# Substitutions in a nanobody against acyl carrier protein

The target was acyl carrier protein from Micromonospora: MELAETLREAVAMLVMTEPEEIGLDTSFAELGVDSLGRLELIALVEQHLGRILPENQTPELDTINEVVKFAESLAAA

The starting nanobody, numbered sequentially along its chain, was: EVQLVESGGGVVQPGGSLRLSCVASRITLSGRMIAWYRQTPGNQRDWLATIWGLGLTRYADSVKGRFTVSRDNAKNTVYLQMNSLRPEDTALYYCRDEVLGYWGQGTLVTVSS

Co-folded model of the target and the binder:
């Protein structure tokens, strides 16, 4: 499953809505994701990649697409 | 290769309790986003509960307060504790790894007098 779709579904479960309502460029705050929810989403991405994400960059990842782009940049390295 | 296996289903009277187990081969469930679903004949699978990698849980309104999802990392197992069971809880119950999309084969729960 593509990471973007995994995150869309995960956010939908987190905020209790349908995946189709989750914009990939909508900020996590606007989607209703609180700080604990963000931590869980980062942990999910780490699970997907099989590696730890750098903590100093994760606070600046504010949308699903930003997370995906960052994760893709790490996989390419 | 990777398999999720549900167990613990059976026949129980209304008001009764069951605990379902989800175990995995070839992967560690620790730190994974695992969800429980159920399905009745002719219908789509309905989401019930999720336990997230760091321990956050979410529940569908239909089961909130009655079902509890939990994880035992030492046993590589995720549980669904089902209390106050009702006839409408009769279904085939599945666990799923939400990141990899793997499904189990299901375990049948029948709630009947």
């Amino acid at each position: 499953m593509e990471l973007a779709e995994t995150l869309r579904e995960a956010v939908a479960m987190l905020v209790m809505t349908e995946p189709e309502e989750i914009g990939l460029d909508t900020s996590f705050a606007e989607l209703g994701v609180d700080s604990l929810g963000r931590l869980e989403l980062i942990a999910l991405v780490e699970q997907h990649l099989g590696r730890i994400l750098p903590e100093n960059q994760t606070p600046e990842l504010d949308t699903i697409n930003e997370v995906v782009k960052f994760a893709e940049s790490l996989a390419a390295a | 290769e990777v398999q999720l296996v549900e167990s613990g289903g059976g026949v129980v009277q209304p008001g009764g309790s069951l605990r379902l187990s989800c175990v995995a081969s070839r992967i560690t469930l620790s730190g994974r986003m695992i969800a429980w679903y159920r399905q009745t004949p002719g219908n789509q699978r309905d989401w019930l509960a999720t336990i997230w990698g760091l321990g956050l849980t979410r529940y569908a309104d239909s089961v909130k307060g009655r079902f509890t999802v939990s994880r035992d990392n030492a046993k590589n197992t995720v549980y669904l504790q089902m209390n106050s069971l009702r006839p409408e809880d009769t279904a085939l119950y599945y666990c799923r790894d939400e990141v990899l999309g793997y499904w189990g084969q299901g375990t049948l729960v029948t709630v009947s007098s």

Every structure and binding outcome here came from prediction rather than measurement.

## G to D at position 31 and T to F at position 50

This mutant was predicted to bind less tightly than the starting design, which remained the current lead. Binder G31 in CDR1 had only grazed target Q47, while T50 in CDR2 lay against target M13. The mutant could not be placed reliably. A phenyl ring may have crowded the methionine, but either substitution could have been responsible.

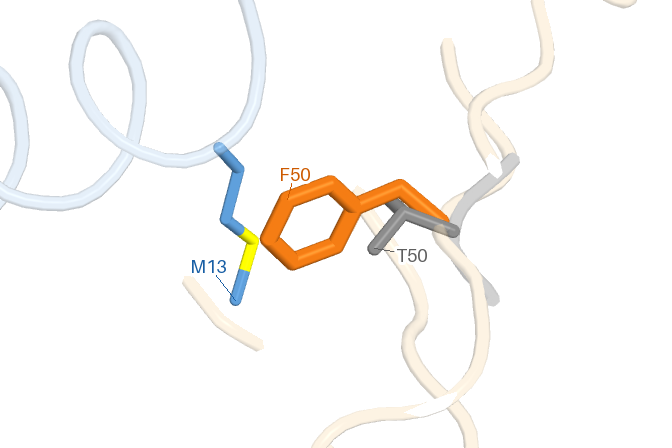
T to F at position 50, overlaid on the earlier pose, with the old side chain gray, the new one orange and target M13 blue. Only one of the repeated predictions is pictured each time, with dashes for its possible hydrogen bonds; some don't hold up in repeat predictions, and the text doesn't count them.

## L to F at position 56 and R to Y at position 58

With these CDR2 substitutions, the modelled grip on the target was worse. Binder L56 had touched target L14 and E40, with a backbone hydrogen bond to the latter, and R58 had hydrogen-bonded to the backbone of target L14. Two rigid rings may have fitted this edge poorly, though no dependable complex emerged to show it.

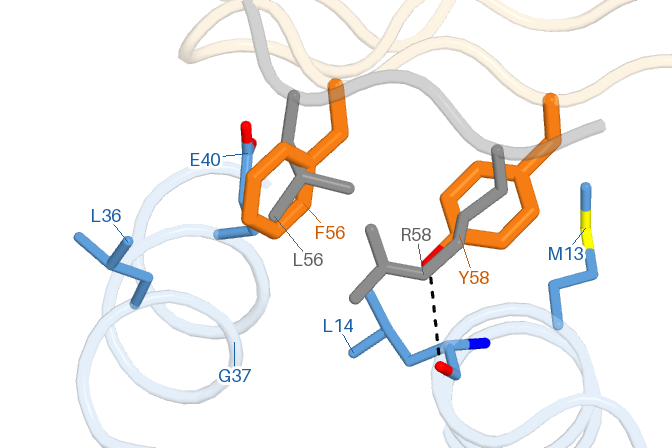
L to F at position 56 and R to Y at position 58, with target M13, L14 and E40.

## W to D at position 52

Set against the current lead, this mutant was a far weaker binder in the prediction. W52 in CDR2 had rested against target A10, M13, L14 and E40. Aspartate gave no trustworthy pose, probably because it left a largely nonpolar patch uncovered and brought negative charge near the glutamate.

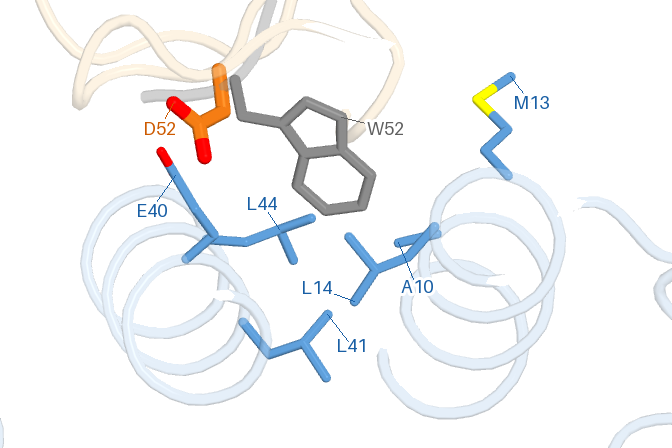
W to D at position 52, overlaid on the earlier pose, with target A10, M13, L14 and E40.

## R to H at position 32 and W to E at position 52

These substitutions left the predicted binding far weaker. Binder R32 in CDR1 had leaned on target Q47, and neither new side chain could be located with confidence. As with aspartate, an acid in place of the ring at position 52 seemed the likely cause, although the histidine may have contributed.

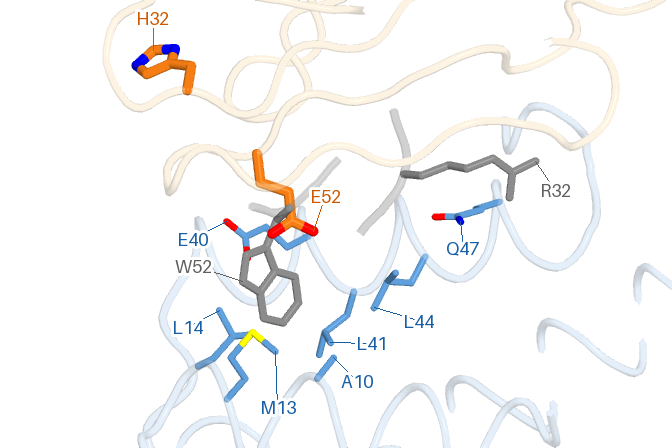
R to H at position 32 and W to E at position 52, with target M13, L14, E40 and Q47.

## T to V at position 50

This mutant was computed to be about as good a binder as the current lead, and it was not carried forward. Valine, nearly the same shape as threonine, made the same contact with target M13. That suggested the hydroxyl mattered little here.

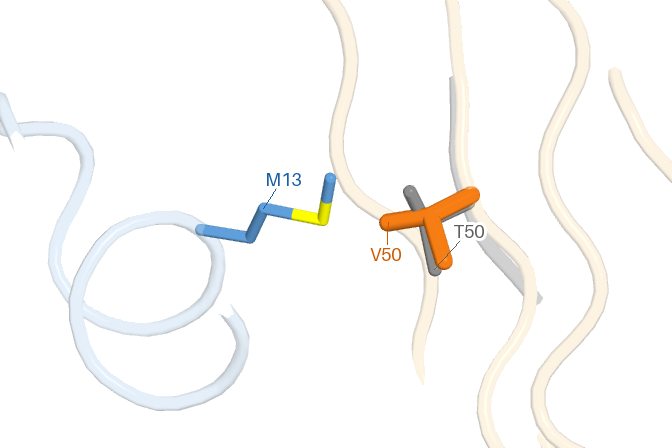
T to V at position 50, beside target M13.

## G to M at position 31 and V to D at position 99

For this pair, the prediction was much looser binding. Binder G31 had contributed little contact, whereas V99 in CDR3 had nestled against target L44, Q47 and H48. The new arrangement was uncertain. Burying a carboxylate against leucine was a plausible penalty, but its effect could not be separated from that of the methionine.

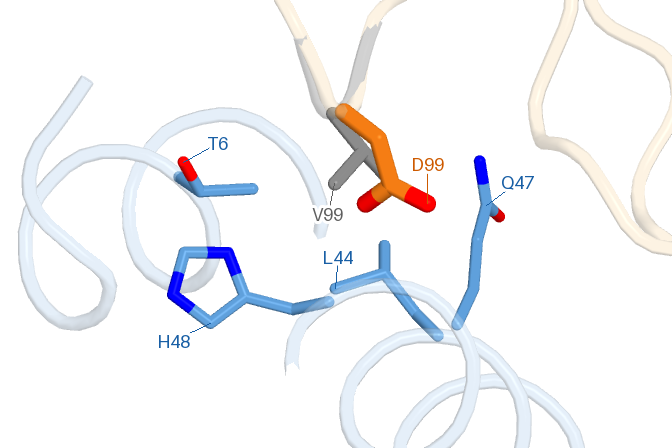
V to D at position 99, overlaid on the earlier pose, with target L44, Q47 and H48.

## R to H at position 32 and L to S at position 54

This mutant was expected to bind far less tightly than the current lead. L54 in CDR2 had covered target L39, E40 and A43 along a helix, its backbone hydrogen-bonding to the glutamate. No convincing pose remained. Serine was probably too small and polar for that surface, though binder position 32, beside target Q47, had changed too.

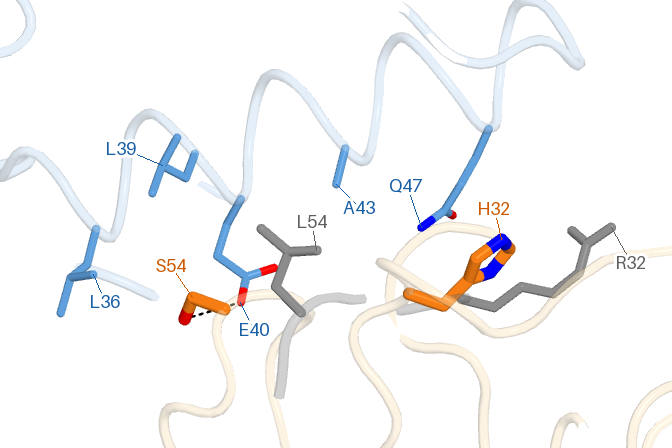
R to H at position 32 and L to S at position 54, with target L39, E40, A43 and Q47.

## D to P at position 97

With proline in CDR3, the nanobody's predicted hold was far worse. Binder D97 had only brushed target Q47, so direct contacts did not explain the loss, and the mutant had no reliable placement. Proline restricts the backbone and lacks an amide hydrogen, so it may have distorted the loop carrying V99.

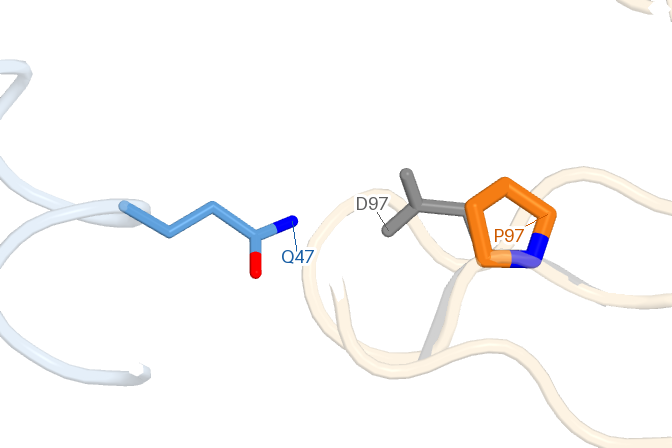
D to P at position 97, overlaid on the earlier pose, near target Q47.

## R to W at position 32 and R to Y at position 58

Compared with the current lead, this was a weaker binder in the model. The binder's arginines had met target Q47 and the backbone of target L14, respectively, and where their replacements sat was unclear. Tyrosine at position 58 had now appeared in two weaker mutants, which cast suspicion on it without isolating it.

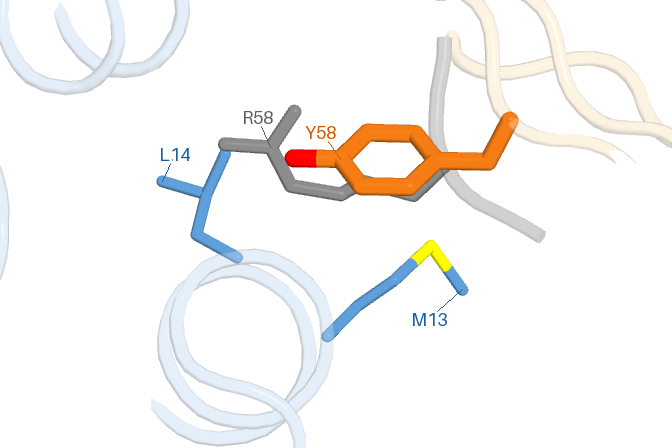
R to Y at position 58, with target M13 and L14.

## L to Y at position 54

Tyrosine left the predicted binding about equally good, and leucine was retained. The ring covered the same target residues, L39, E40 and A43, and the backbone hydrogen bond to the glutamate survived. The site apparently had room for a larger side chain but gained nothing from it.

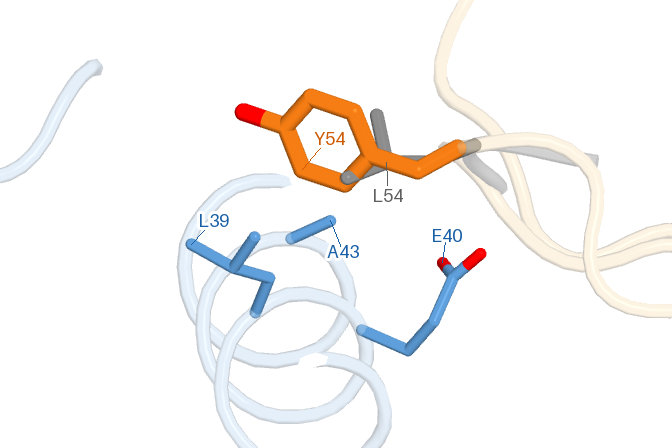
L to Y at position 54, with target L39, E40 and A43.

## L to T at position 54

This mutant was predicted to be a far worse binder than the current lead. Leucine's contacts with target L39, E40 and A43 gave way to an ill-defined complex. Since tyrosine had been tolerated, the position seemed to need more reach and nonpolar surface than the short, β-branched threonine offered.

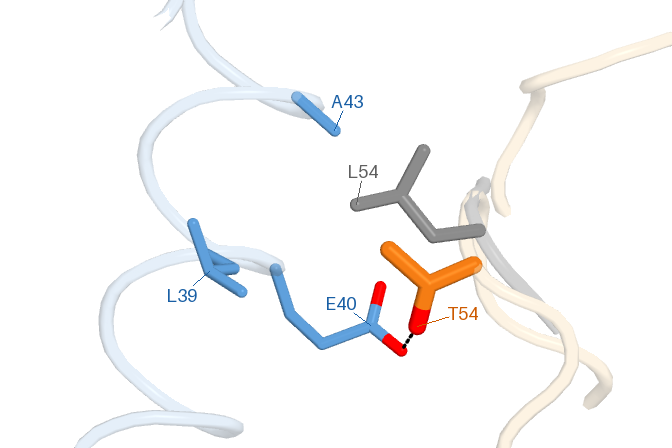
L to T at position 54, with target L39, E40 and A43.

## R to Y at position 32 and R to K at position 96

Here the prediction was much tighter binding, and the double mutant became the current lead. Binder Y32 lay against target Q47, as the arginine had. At the base of CDR3, R96 had marginally touched target M1, while K96 made no consistent contact.

These contacts did not explain so large a gain. A flat ring may have suited the glutamine better, or lysine may have helped the loop settle, but neither substitution was tested alone.

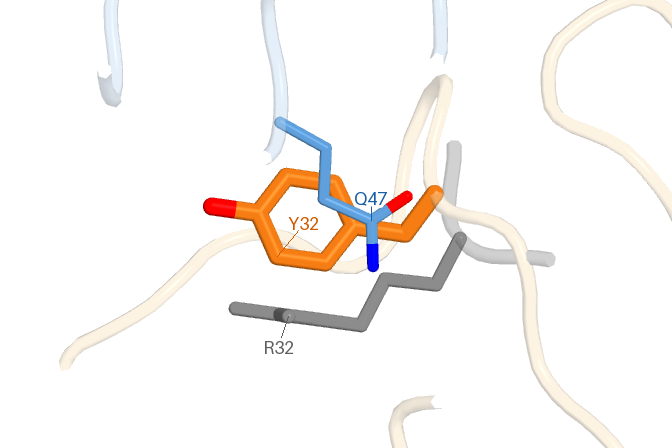
R to Y at position 32, beside target Q47.

## G to D at position 53

This mutant was expected to bind far less tightly than the new lead. G53 in CDR2 had hydrogen-bonded through its backbone to target E40, and the mutant could not be positioned with any certainty. Aspartate probably crowded the turn and repelled the carboxylate that the loop had cradled.

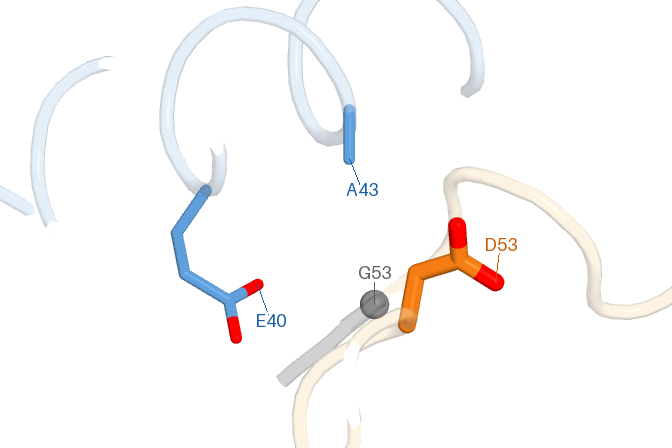
G to D at position 53, overlaid on the earlier pose, with target E40 and A43.

## G to R at position 55 and R to H at position 58

With these CDR2 substitutions, the computed grip was far worse. The backbone hydrogen bond from binder G55 to target E40 disappeared, and R55 found no steady partner despite its opposite charge. Binder H58 still touched target M13 but lacked arginine's hydrogen bonds to the backbone of target M13 and L14.

The interface also shifted. Binder W47, T50 and W52 lost target M13, binder M33 picked it up, and binder M33 and W52 reached target L44. Losing the glycine may have reshaped the turn, although the histidine's share was unknown.

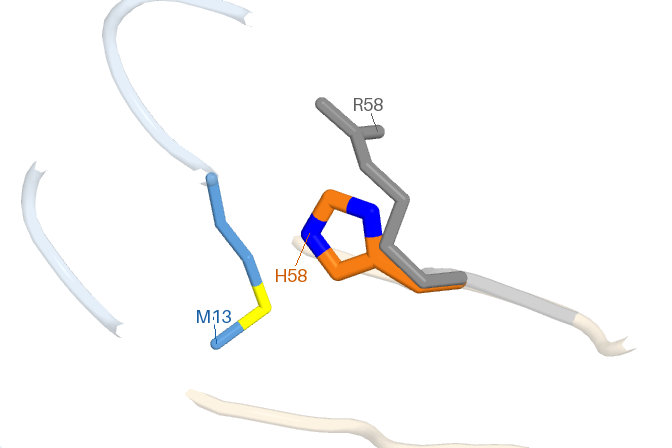
R to H at position 58 beside target M13, with the old binder overlaid on the new pose.

## R to T at position 58

Against the current lead, this mutant was a roughly equivalent binder in the prediction, and arginine stayed. Threonine kept the contact with target M13 but lost the hydrogen bonds to the backbone of target M13 and L14. Binder T50 also slipped off that methionine. Those interactions therefore looked dispensable, which hinted that position 55 had mattered more in the previous mutant.

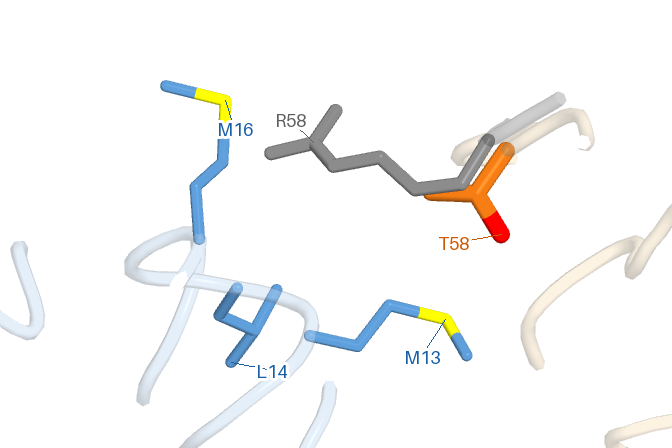
R to T at position 58, with target M13, L14 and M16.

## L to S at position 54 and V to Y at position 99

This pair left the nanobody a far weaker predicted binder. In the current lead, L54 covered target L39, E40 and A43, and V99 sat among target T6, L44, Q47 and H48. The mutant's geometry was unresolved. Serine probably shared threonine's shortcomings at position 54, so little could be concluded about the bulkier residue at 99.

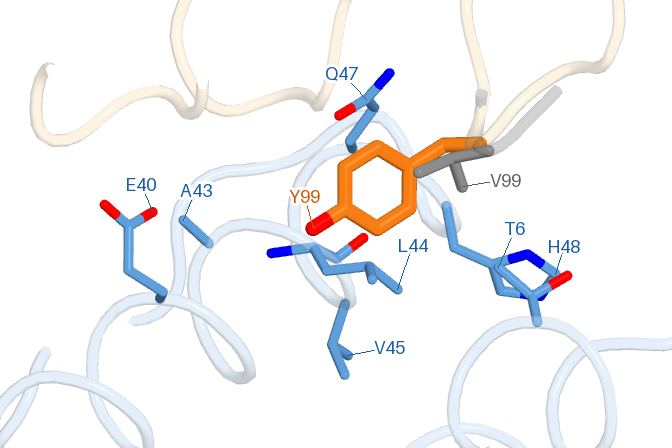
V to Y at position 99, overlaid on the earlier pose, with target T6, L44, Q47 and H48.

## W to F at position 52

This mutant was predicted to be a better binder than the current lead, and the substitution was kept. Phenylalanine retained the contacts with target M13, L14 and E40 and gave up the one with A10. The lost contact did not itself explain the gain, but the smaller ring may have seated more comfortably while preserving the nonpolar cover that the acids lacked.

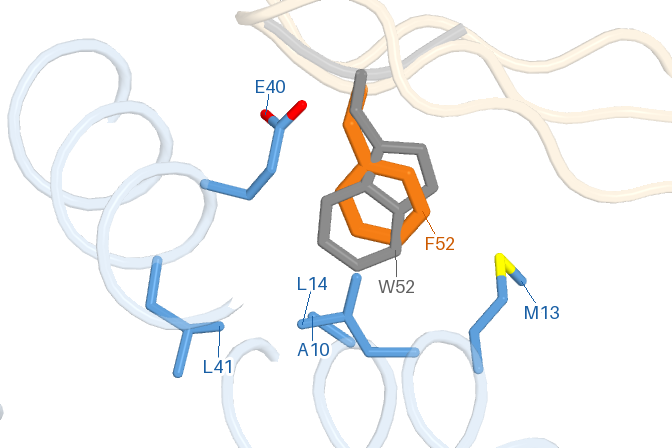
W to F at position 52, with target A10, M13, L14 and E40.

## The final design and what the target favored

The best design carried R to Y at position 32, W to F at position 52 and R to K at position 96. It had a confidently modelled interface and was predicted to bind far better than the start: EVQLVESGGGVVQPGGSLRLSCVASRITLSGYMIAWYRQTPGNQRDWLATIFGLGLTRYADSVKGRFTVSRDNAKNTVYLQMNSLRPEDTALYYCKDEVLGYWGQGTLVTVSS

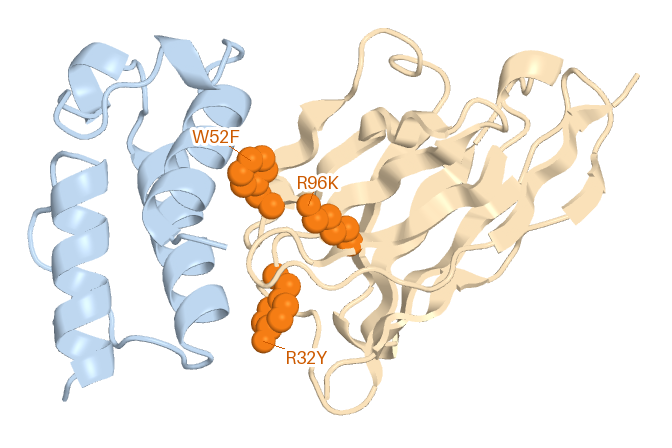
The final complex, with the target pale blue, the binder pale orange and the substituted side chains as orange spheres.

The predictions favored a CDR2 that gathered target E40 into backbone hydrogen bonds from binder G53, L54, G55 and L56, with both glycines best left alone. Around it they favored nonpolar cover: an aromatic at 52, preferably phenylalanine, over target M13 and L14, and leucine or tyrosine at 54 over target L39 and A43. Binder W47, T50 and R58 also surrounded target M13, with valine tolerated at 50 and threonine at 58.

Target Q47 formed a second focus, meeting the ring of binder Y32 and hydrogen bonds from binder D97 and the backbone of binder M33. The compact V99 of the binder lay alongside, against target L44, Q47 and H48. Tyrosine at 32 and lysine at 96 were supported only as a pair.

The predictions most clearly disfavored aspartate at 52 or 53, the short polar threonine at 54 and proline at 97. On the weaker evidence of double mutants, they also argued against glutamate at 52, serine at 54, arginine at 55, tyrosine at 58 and aspartate at 99.